Student: The target is the Co2+/Mg2+ efflux protein ApaG from Burkholderiales.

Target sequence: MTSARLVCSVQTRFLPEQSDPAQSRYAYAYTVSIENRGTLAAQLIARHWQIEEGGEPTQEVHGLGVVGQQPLLGPGESHEYTSWVQIGHPQGRMKGRFLFVSVEAEPFEVEVPAFELAFANMLH

Starting minibinder: MTEFIREMKKFVIEELKELLNKIVYELKMGVIDKEVIAEELIKLGRLLIPIMGEDSEELKEFKKVVKKVRKAEEEAQ

The two are predicted to dock like this:
Amino acid sequence: MTSARLVCSVQTRFLPEQSDPAQSRYAYAYTVSIENRGTLAAQLIARHWQIEEGGEPTQEVHGLGVVGQQPLLGPGESHEYTSWVQIGHPQGRMKGRFLFVSVEAEPFEVEVPAFELAFANMLH
Amino acid sequence: MTEFIREMKKFVIEELKELLNKIVYELKMGVIDKEVIAEELIKLGRLLIPIMGEDSEELKEFKKVVKKVRKAEEEAQ
Repeated sequence: MTSARLVCSVQTRFLPEQSDPAQSRYAYAYTVSIENRGTLAAQLIARHWQIEEGGEPTQEVHGLGVVGQQPLLGPGESHEYTSWVQIGHPQGRMKGRFLFVSVEAEPFEVEVPAFELAFANMLH
Repeated sequence: MTEFIREMKKFVIEELKELLNKIVYELKMGVIDKEVIAEELIKLGRLLIPIMGEDSEELKEFKKVVKKVRKAEEEAQ
């Protein structure tokens, strides 16, 4: 049976120029990499993010595509994008899911592994 | 089919309707030509037809908005 198998990974970066710790504003960039390791092409349709700040769920985001795109990923193809988030705590955590539709018109979800939003002083 | 997929399908269709209605408004006001953008949104909505069922209220409303876009495009000639 042919299948689409999307694998996600995330890299994060603190954005000091877009942050203001005195006002409890901490900005992070996150770069999501998505690879189709399956044998069936699929298109990313929509995203859902859950954001925790200091261990508390605080934000939920729904959106079409990613950065204005609905990438179609054939077997072995990858897509990478960077976006950003602002939280009101020095530390946070994100997790999410994408809605994909295969070229056989079958919808499915793809999980993004939870990842940490951590302030630069984590260099203890 | 999970609850996530069901909820996200409804979200996508509603979002597409909202964007297409905005394009209808802009075309009627003569602001910009959005015909190419409208076709991309319509195409995306059609990917959901096999998985929403022909009788869904969301799909019926989406089709009405597509008709409004087509009429507005003709009038913006």

Tutor: All the structures and outcomes here are model predictions, untested by experiment.

Student: What do the binder mutations I5N and L44M do in the first trial?

Tutor: Predicted affinity is much lower. In the starting design, our baseline, I5 on helix 1 rests against the target's L99, P107 and F108, and L44 on helix 2 meets target I45 and Q70. The variant cannot be placed reliably. Polar asparagine probably suits that greasy patch poorly, though L44M may contribute.

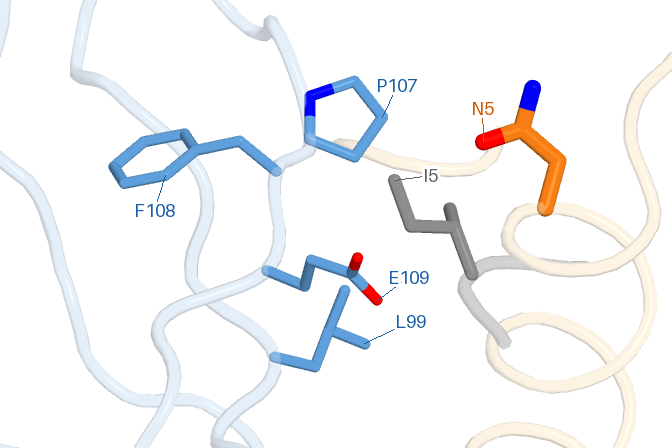
Binder mutation I5N overlaid on the earlier pose near L99, P107 and F108, with the old side chain gray, the new orange and target residues blue. In every panel, a dashed line is a polar contact in that particular model; the text counts only contacts that most of the models share.

Student: What about M1L with F4I?

Tutor: That pair comes out far behind in the prediction, with no dependable binding pose. The binder's M1 only grazes target P107, but F4 lies against the target's H48, R97, F98, L99 and E109. A smaller, branched isoleucine likely cannot cover those strands as a ring does.

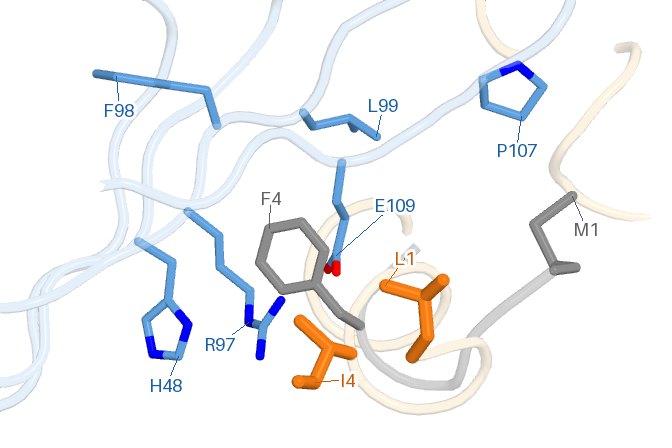
F4I and M1L with target H48, R97, L99 and P107.

Student: And I5H, F11T and E15K together?

Tutor: The calculation strongly disfavors them and leaves the pose uncertain. In the baseline, F11 covers target H62 and G63, and E15 leans on target L64. Making both I5 and F11 more polar may weaken helix 1's packing, but the charge reversal could matter too.

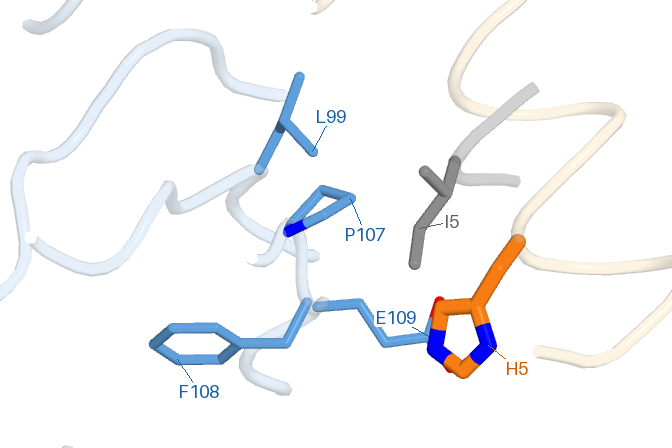
I5H overlaid on the earlier pose beside target L99, P107 and F108.

Student: How do F4W and I5L fare?

Tutor: This variant is a better predicted binder and becomes the baseline. W4 keeps the phenylalanine's contacts and adds a hydrogen bond to target H48, something the indole NH makes possible. L5 retains only target F108, and binder M8 loses target L99. Tryptophan thus seems the likelier source of the gain, although neither mutation is tried alone.

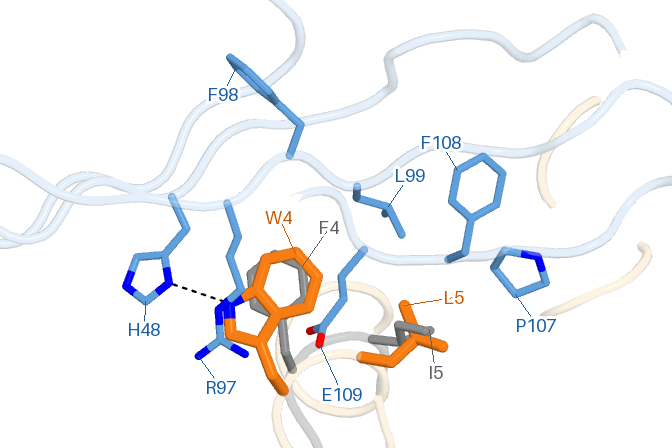
F4W and I5L among target H48, R97, L99 and F108.

Student: What happens with F11Y and I51V?

Tutor: Predicted affinity is about the same, so the baseline stays. Y11 covers target H62 and G63 as phenylalanine does, V51 on helix 2 still meets target P107, and binder L5 picks up target E109. Both conservative changes appear tolerated.

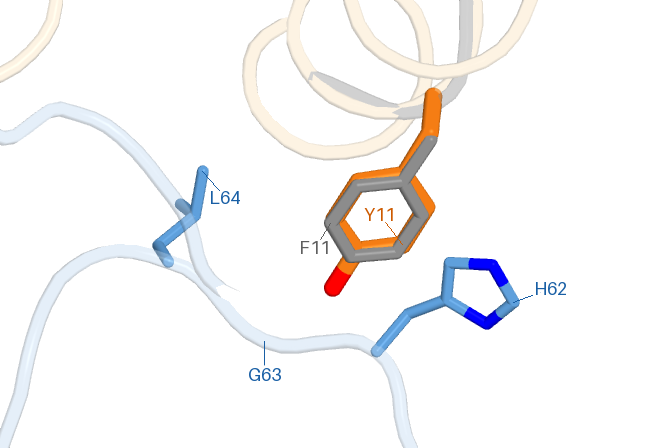
F11Y beside target H62, G63 and L64.

Student: Suppose F11T is paired with L47N?

Tutor: The predicted effect is strongly negative, and no trustworthy pose emerges. Binder L47 only brushes target Q43 and I45, so losing the ring over target H62 and G63 is the more obvious suspect. Asparagine might also destabilize helix 2.

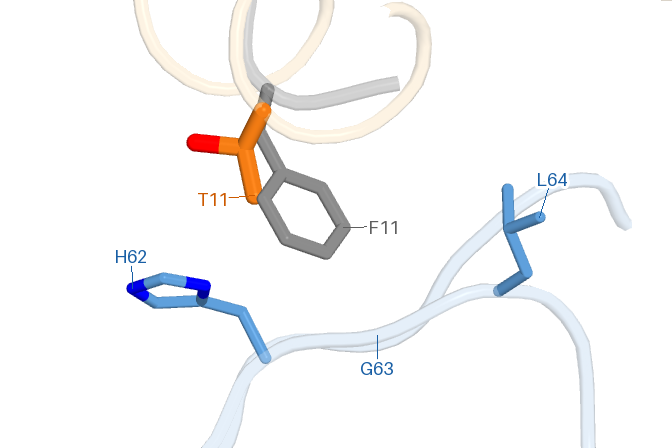
F11T near target H62, G63 and L64.

Student: What do L5A and F11S give?

Tutor: A far poorer predicted binder, whose placement is unclear. Both side chains shrink, plausibly leaving gaps where L5 meets target F108 and F11 meets target H62 and G63.

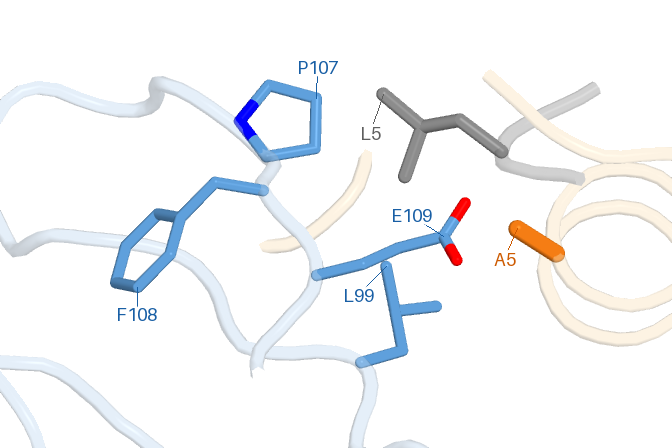
L5A facing target L99, P107 and F108.

Student: And M1K, F11N and L44V?

Tutor: They come out far behind in the prediction, without a credible pose. Baseline M1 has no lasting target contact, while L44 touches target Q70. Another polar replacement for the F11 ring may be responsible, though valine also shortens position 44 and suits helices less well.

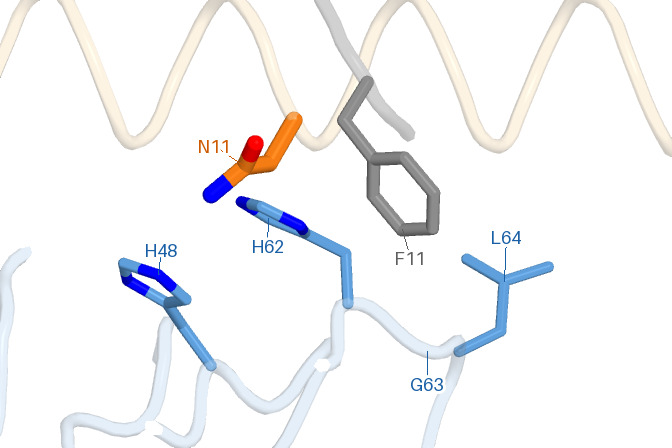
F11N overlaid on the earlier pose near target H62, G63 and L64.

Student: How does the trial with M1S and E15H go?

Tutor: Predicted affinity is lower. S1 gains a backbone hydrogen bond to target E109, and H15 keeps the contact with target L64. On helix 2, L47 gains target Q70 and P50 gains target V101, but L44 loses Q70 and I51 loses target P107. That reshuffling may outweigh the new bond.

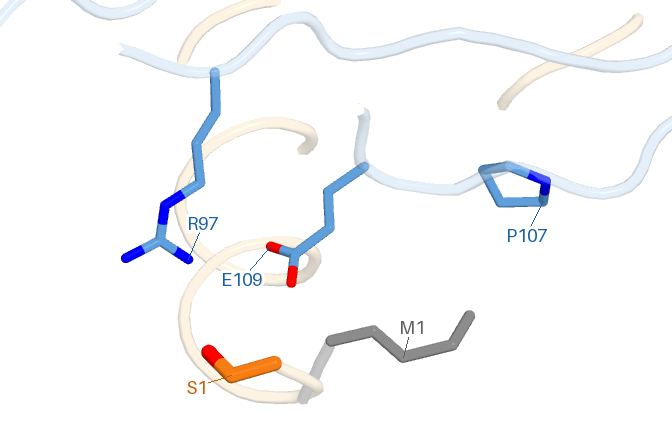
M1S with target R97, P107 and E109.

Student: What about F11L with V12M?

Tutor: The pair is heavily disfavored by the calculation, and its pose is unresolved. Leucine is hydrophobic but lacks a flat face to lay over target H62 and G63. Methionine, meanwhile, may crowd the spot where V12 fits against target I45 and L64. Either could explain the loss.

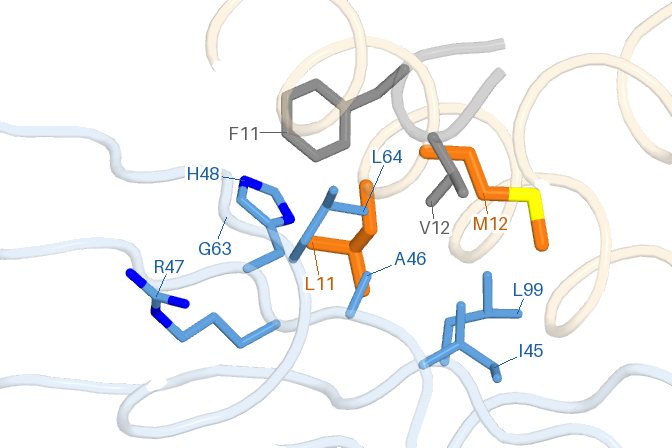
F11L and V12M overlaid on the earlier pose near target I45, G63 and L64.

Student: And T2S with F11W?

Tutor: Predicted affinity is higher, and both mutations join the baseline. Unlike threonine, S2 hydrogen-bonds to target E109. The larger ring of W11 reaches target L64 as well as H62 and G63. Elsewhere, binder M8 gains target R47 and L99, and binder L44 gains L64. The bond and the broader packing may both help.

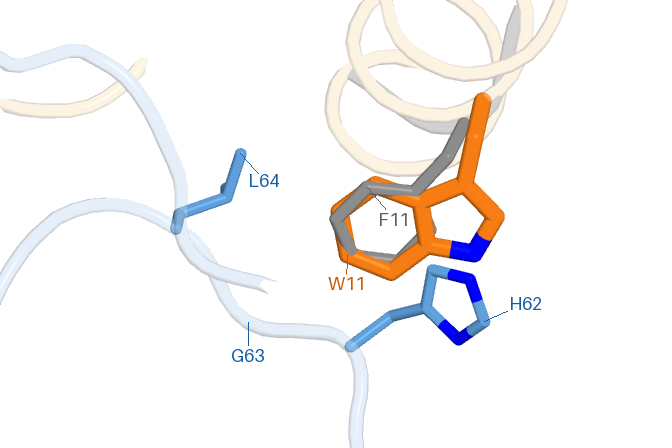
F11W against target H62, G63 and L64.

Student: What follows from W4L and L44I?

Tutor: A large negative predicted effect, with no reliable placement. Leucine cannot supply W4's hydrogen bond to target H48 and probably covers less of target R97, L99 and E109. Isoleucine's branching might also disturb the fit of position 44 against target I45, L64 and Q70.

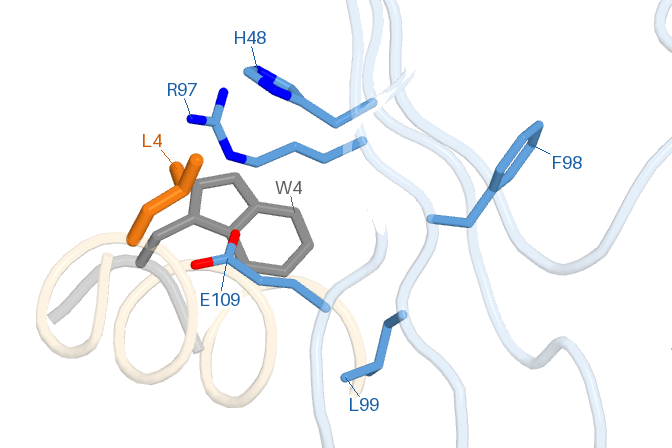
W4L among target H48, R97, L99 and E109.

Student: How about L5F and W11F?

Tutor: That variant is a poorer predicted binder. F5 adds target L99 and E109 to leucine's contacts with P107 and F108, but F11 gives up target L64. Binder S2 also loses its bond to E109, and binder M8 loses target R47 and L99. Extra contact at one position need not improve the whole interface.

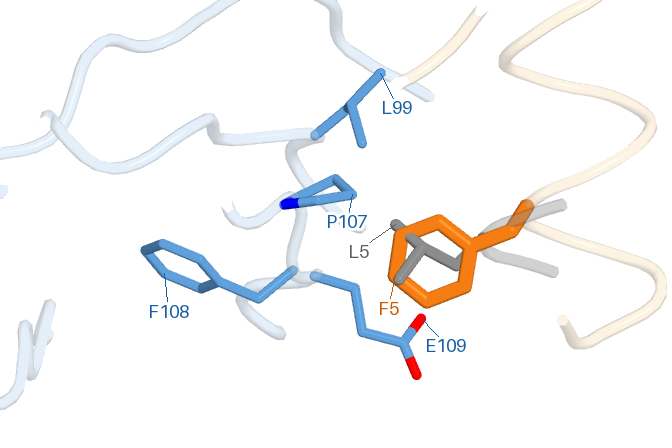
L5F beside target L99, P107, F108 and E109.

Student: What do V31E, L47I and E58D do?

Tutor: They come out ahead in the prediction and are carried into the baseline. Binder positions 31, in a loop, and 58, on helix 3, make no persistent target contact before or after. I47 only skims target Q43 and I45, as leucine does. The contacts don't explain this gain.

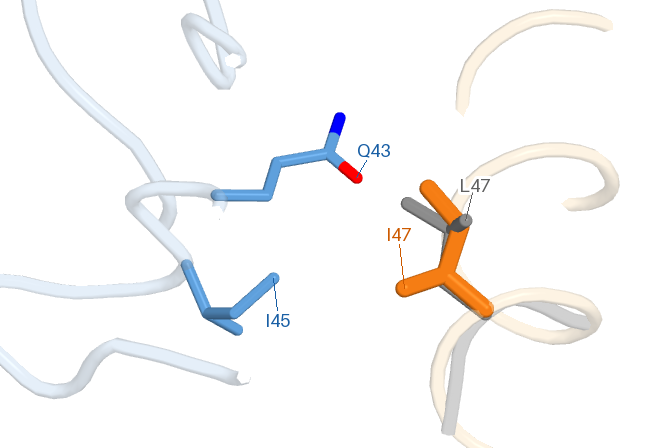
L47I near target Q43 and I45.

Student: And S2R with K9Q?

Tutor: The predicted effect is negative. R2 loses serine's hydrogen bond to target E109 and makes no stable contact, despite their opposite charges. Q9 keeps lysine's contact with target P107 and adds L99, while binder I47 gains target V101 and L44 loses target L64. The missing bond is one plausible cause.

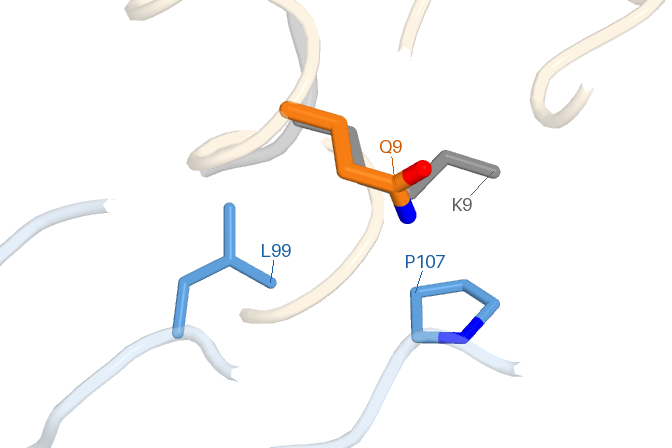
K9Q beside target L99 and P107.

Student: How do V36E, R46K and P50A fare?

Tutor: Predicted affinity is far lower. Of these helix 2 positions, only 50 steadily touches the target, with proline at target A105 and alanine at V101 instead. Binder L44 loses target I45 and L64, and binder L48 loses I45. New contacts from I47 to target Q70 and I51 to I45 apparently don't compensate.

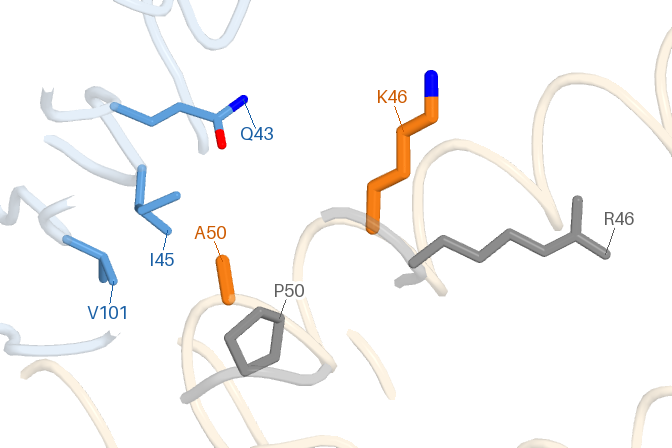
P50A and R46K near target Q43, I45 and V101, with the old binder overlaid on the new pose.

Student: What if P50A comes with E57P?

Tutor: This too is strongly disfavored by the calculation. Binder position 57 stays clear of the target. A50 again trades target A105 for V101, and binder L44 and L48 lose the same contacts, although I47 gains target I45. The repeated pattern suggests that P50 helps seat helix 2, but a new proline in helix 3 could carry its own cost.

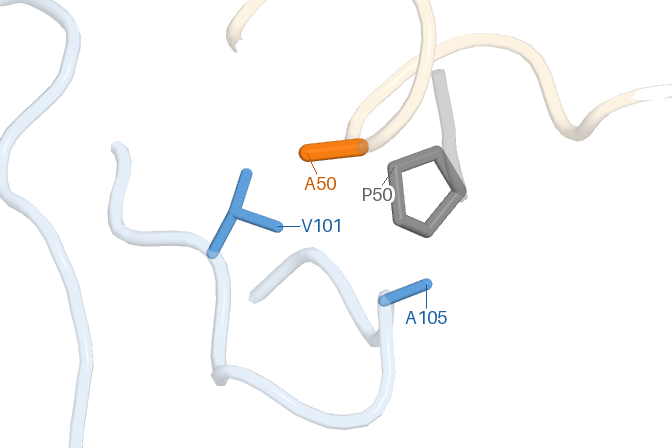
P50A near target V101 and A105, with the old binder overlaid on the new pose.

Student: What about W4Y, L5Y and V12A?

Tutor: The result is a much poorer predicted binder with no settled pose. Y4 may not reproduce tryptophan's bond to target H48, Y5 may be too bulky beside target P107 and F108, and A12 offers less surface to target I45 and L64. Their effects can't be separated.

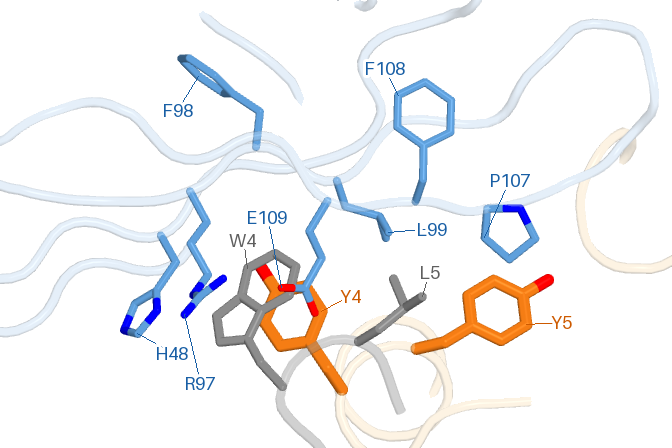
W4Y and L5Y among target H48, L99, P107 and F108.

Student: And W4L with W11L?

Tutor: They fall far behind in the prediction, and the pose is uncertain. Both the ring at target H48 and the ring over target H62, G63 and L64 are gone. Hydrophobicity alone seems insufficient at one or both sites.

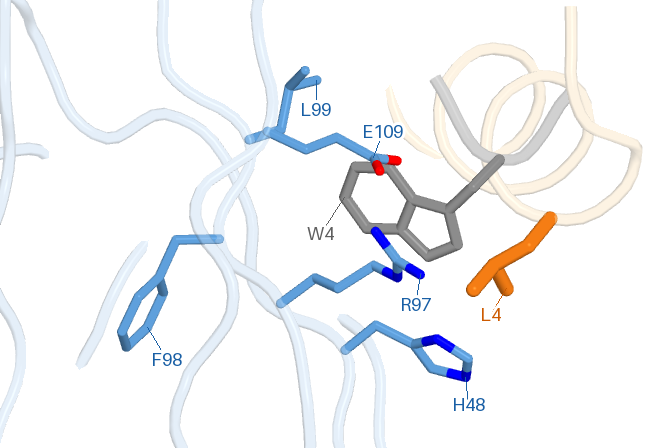
W4L beside target H48, R97, L99 and E109.

Student: Which design is best overall?

Tutor: The baseline carrying T2S, F4W, I5L, F11W, V31E, L47I and E58D. Its predicted affinity is far higher than the starting design's, and its interface is modelled with confidence.

Final sequence: MSEWLREMKKWVIEELKELLNKIVYELKMGEIDKEVIAEELIKLGRILIPIMGEDSEDLKEFKKVVKKVRKAEEEAQ

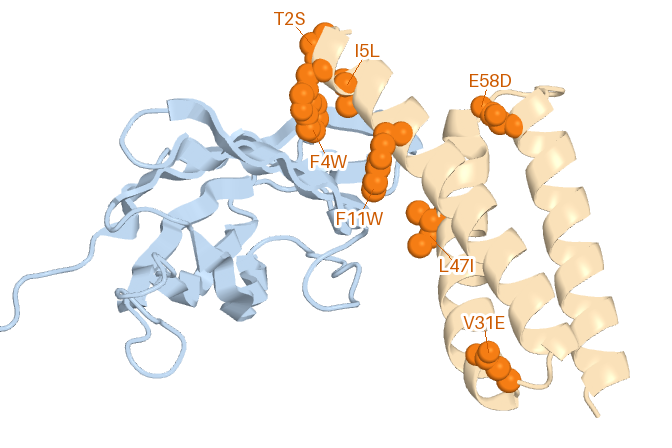
The final complex, with the target pale blue, the binder pale orange and side chains that differ from the start as orange spheres.

Student: So what does this target want from a binder?

Tutor: The predictions favor a helix laying broad aromatic rings on the target's strands, with W4 hydrogen-bonded to target H48 and W11 spanning target H62, G63 and L64. Around them sit medium-sized hydrophobic residues: L5 at target P107 and F108, M8 near target H48 and L99, and V12 at target I45 and L64. At the edge, a small polar S2 bonds to target E109. On helix 2, the favored arrangement has L44 and L48 on target I45, P50 on target A105 and I51 on target P107.

The calculations disfavor designs with nonaromatic residues at binder positions 4 or 11, polar, tiny or aromatic residues at 5, or alanine at 50. Since every trial combines mutations, these preferences are inferences, firmest where a pattern repeats.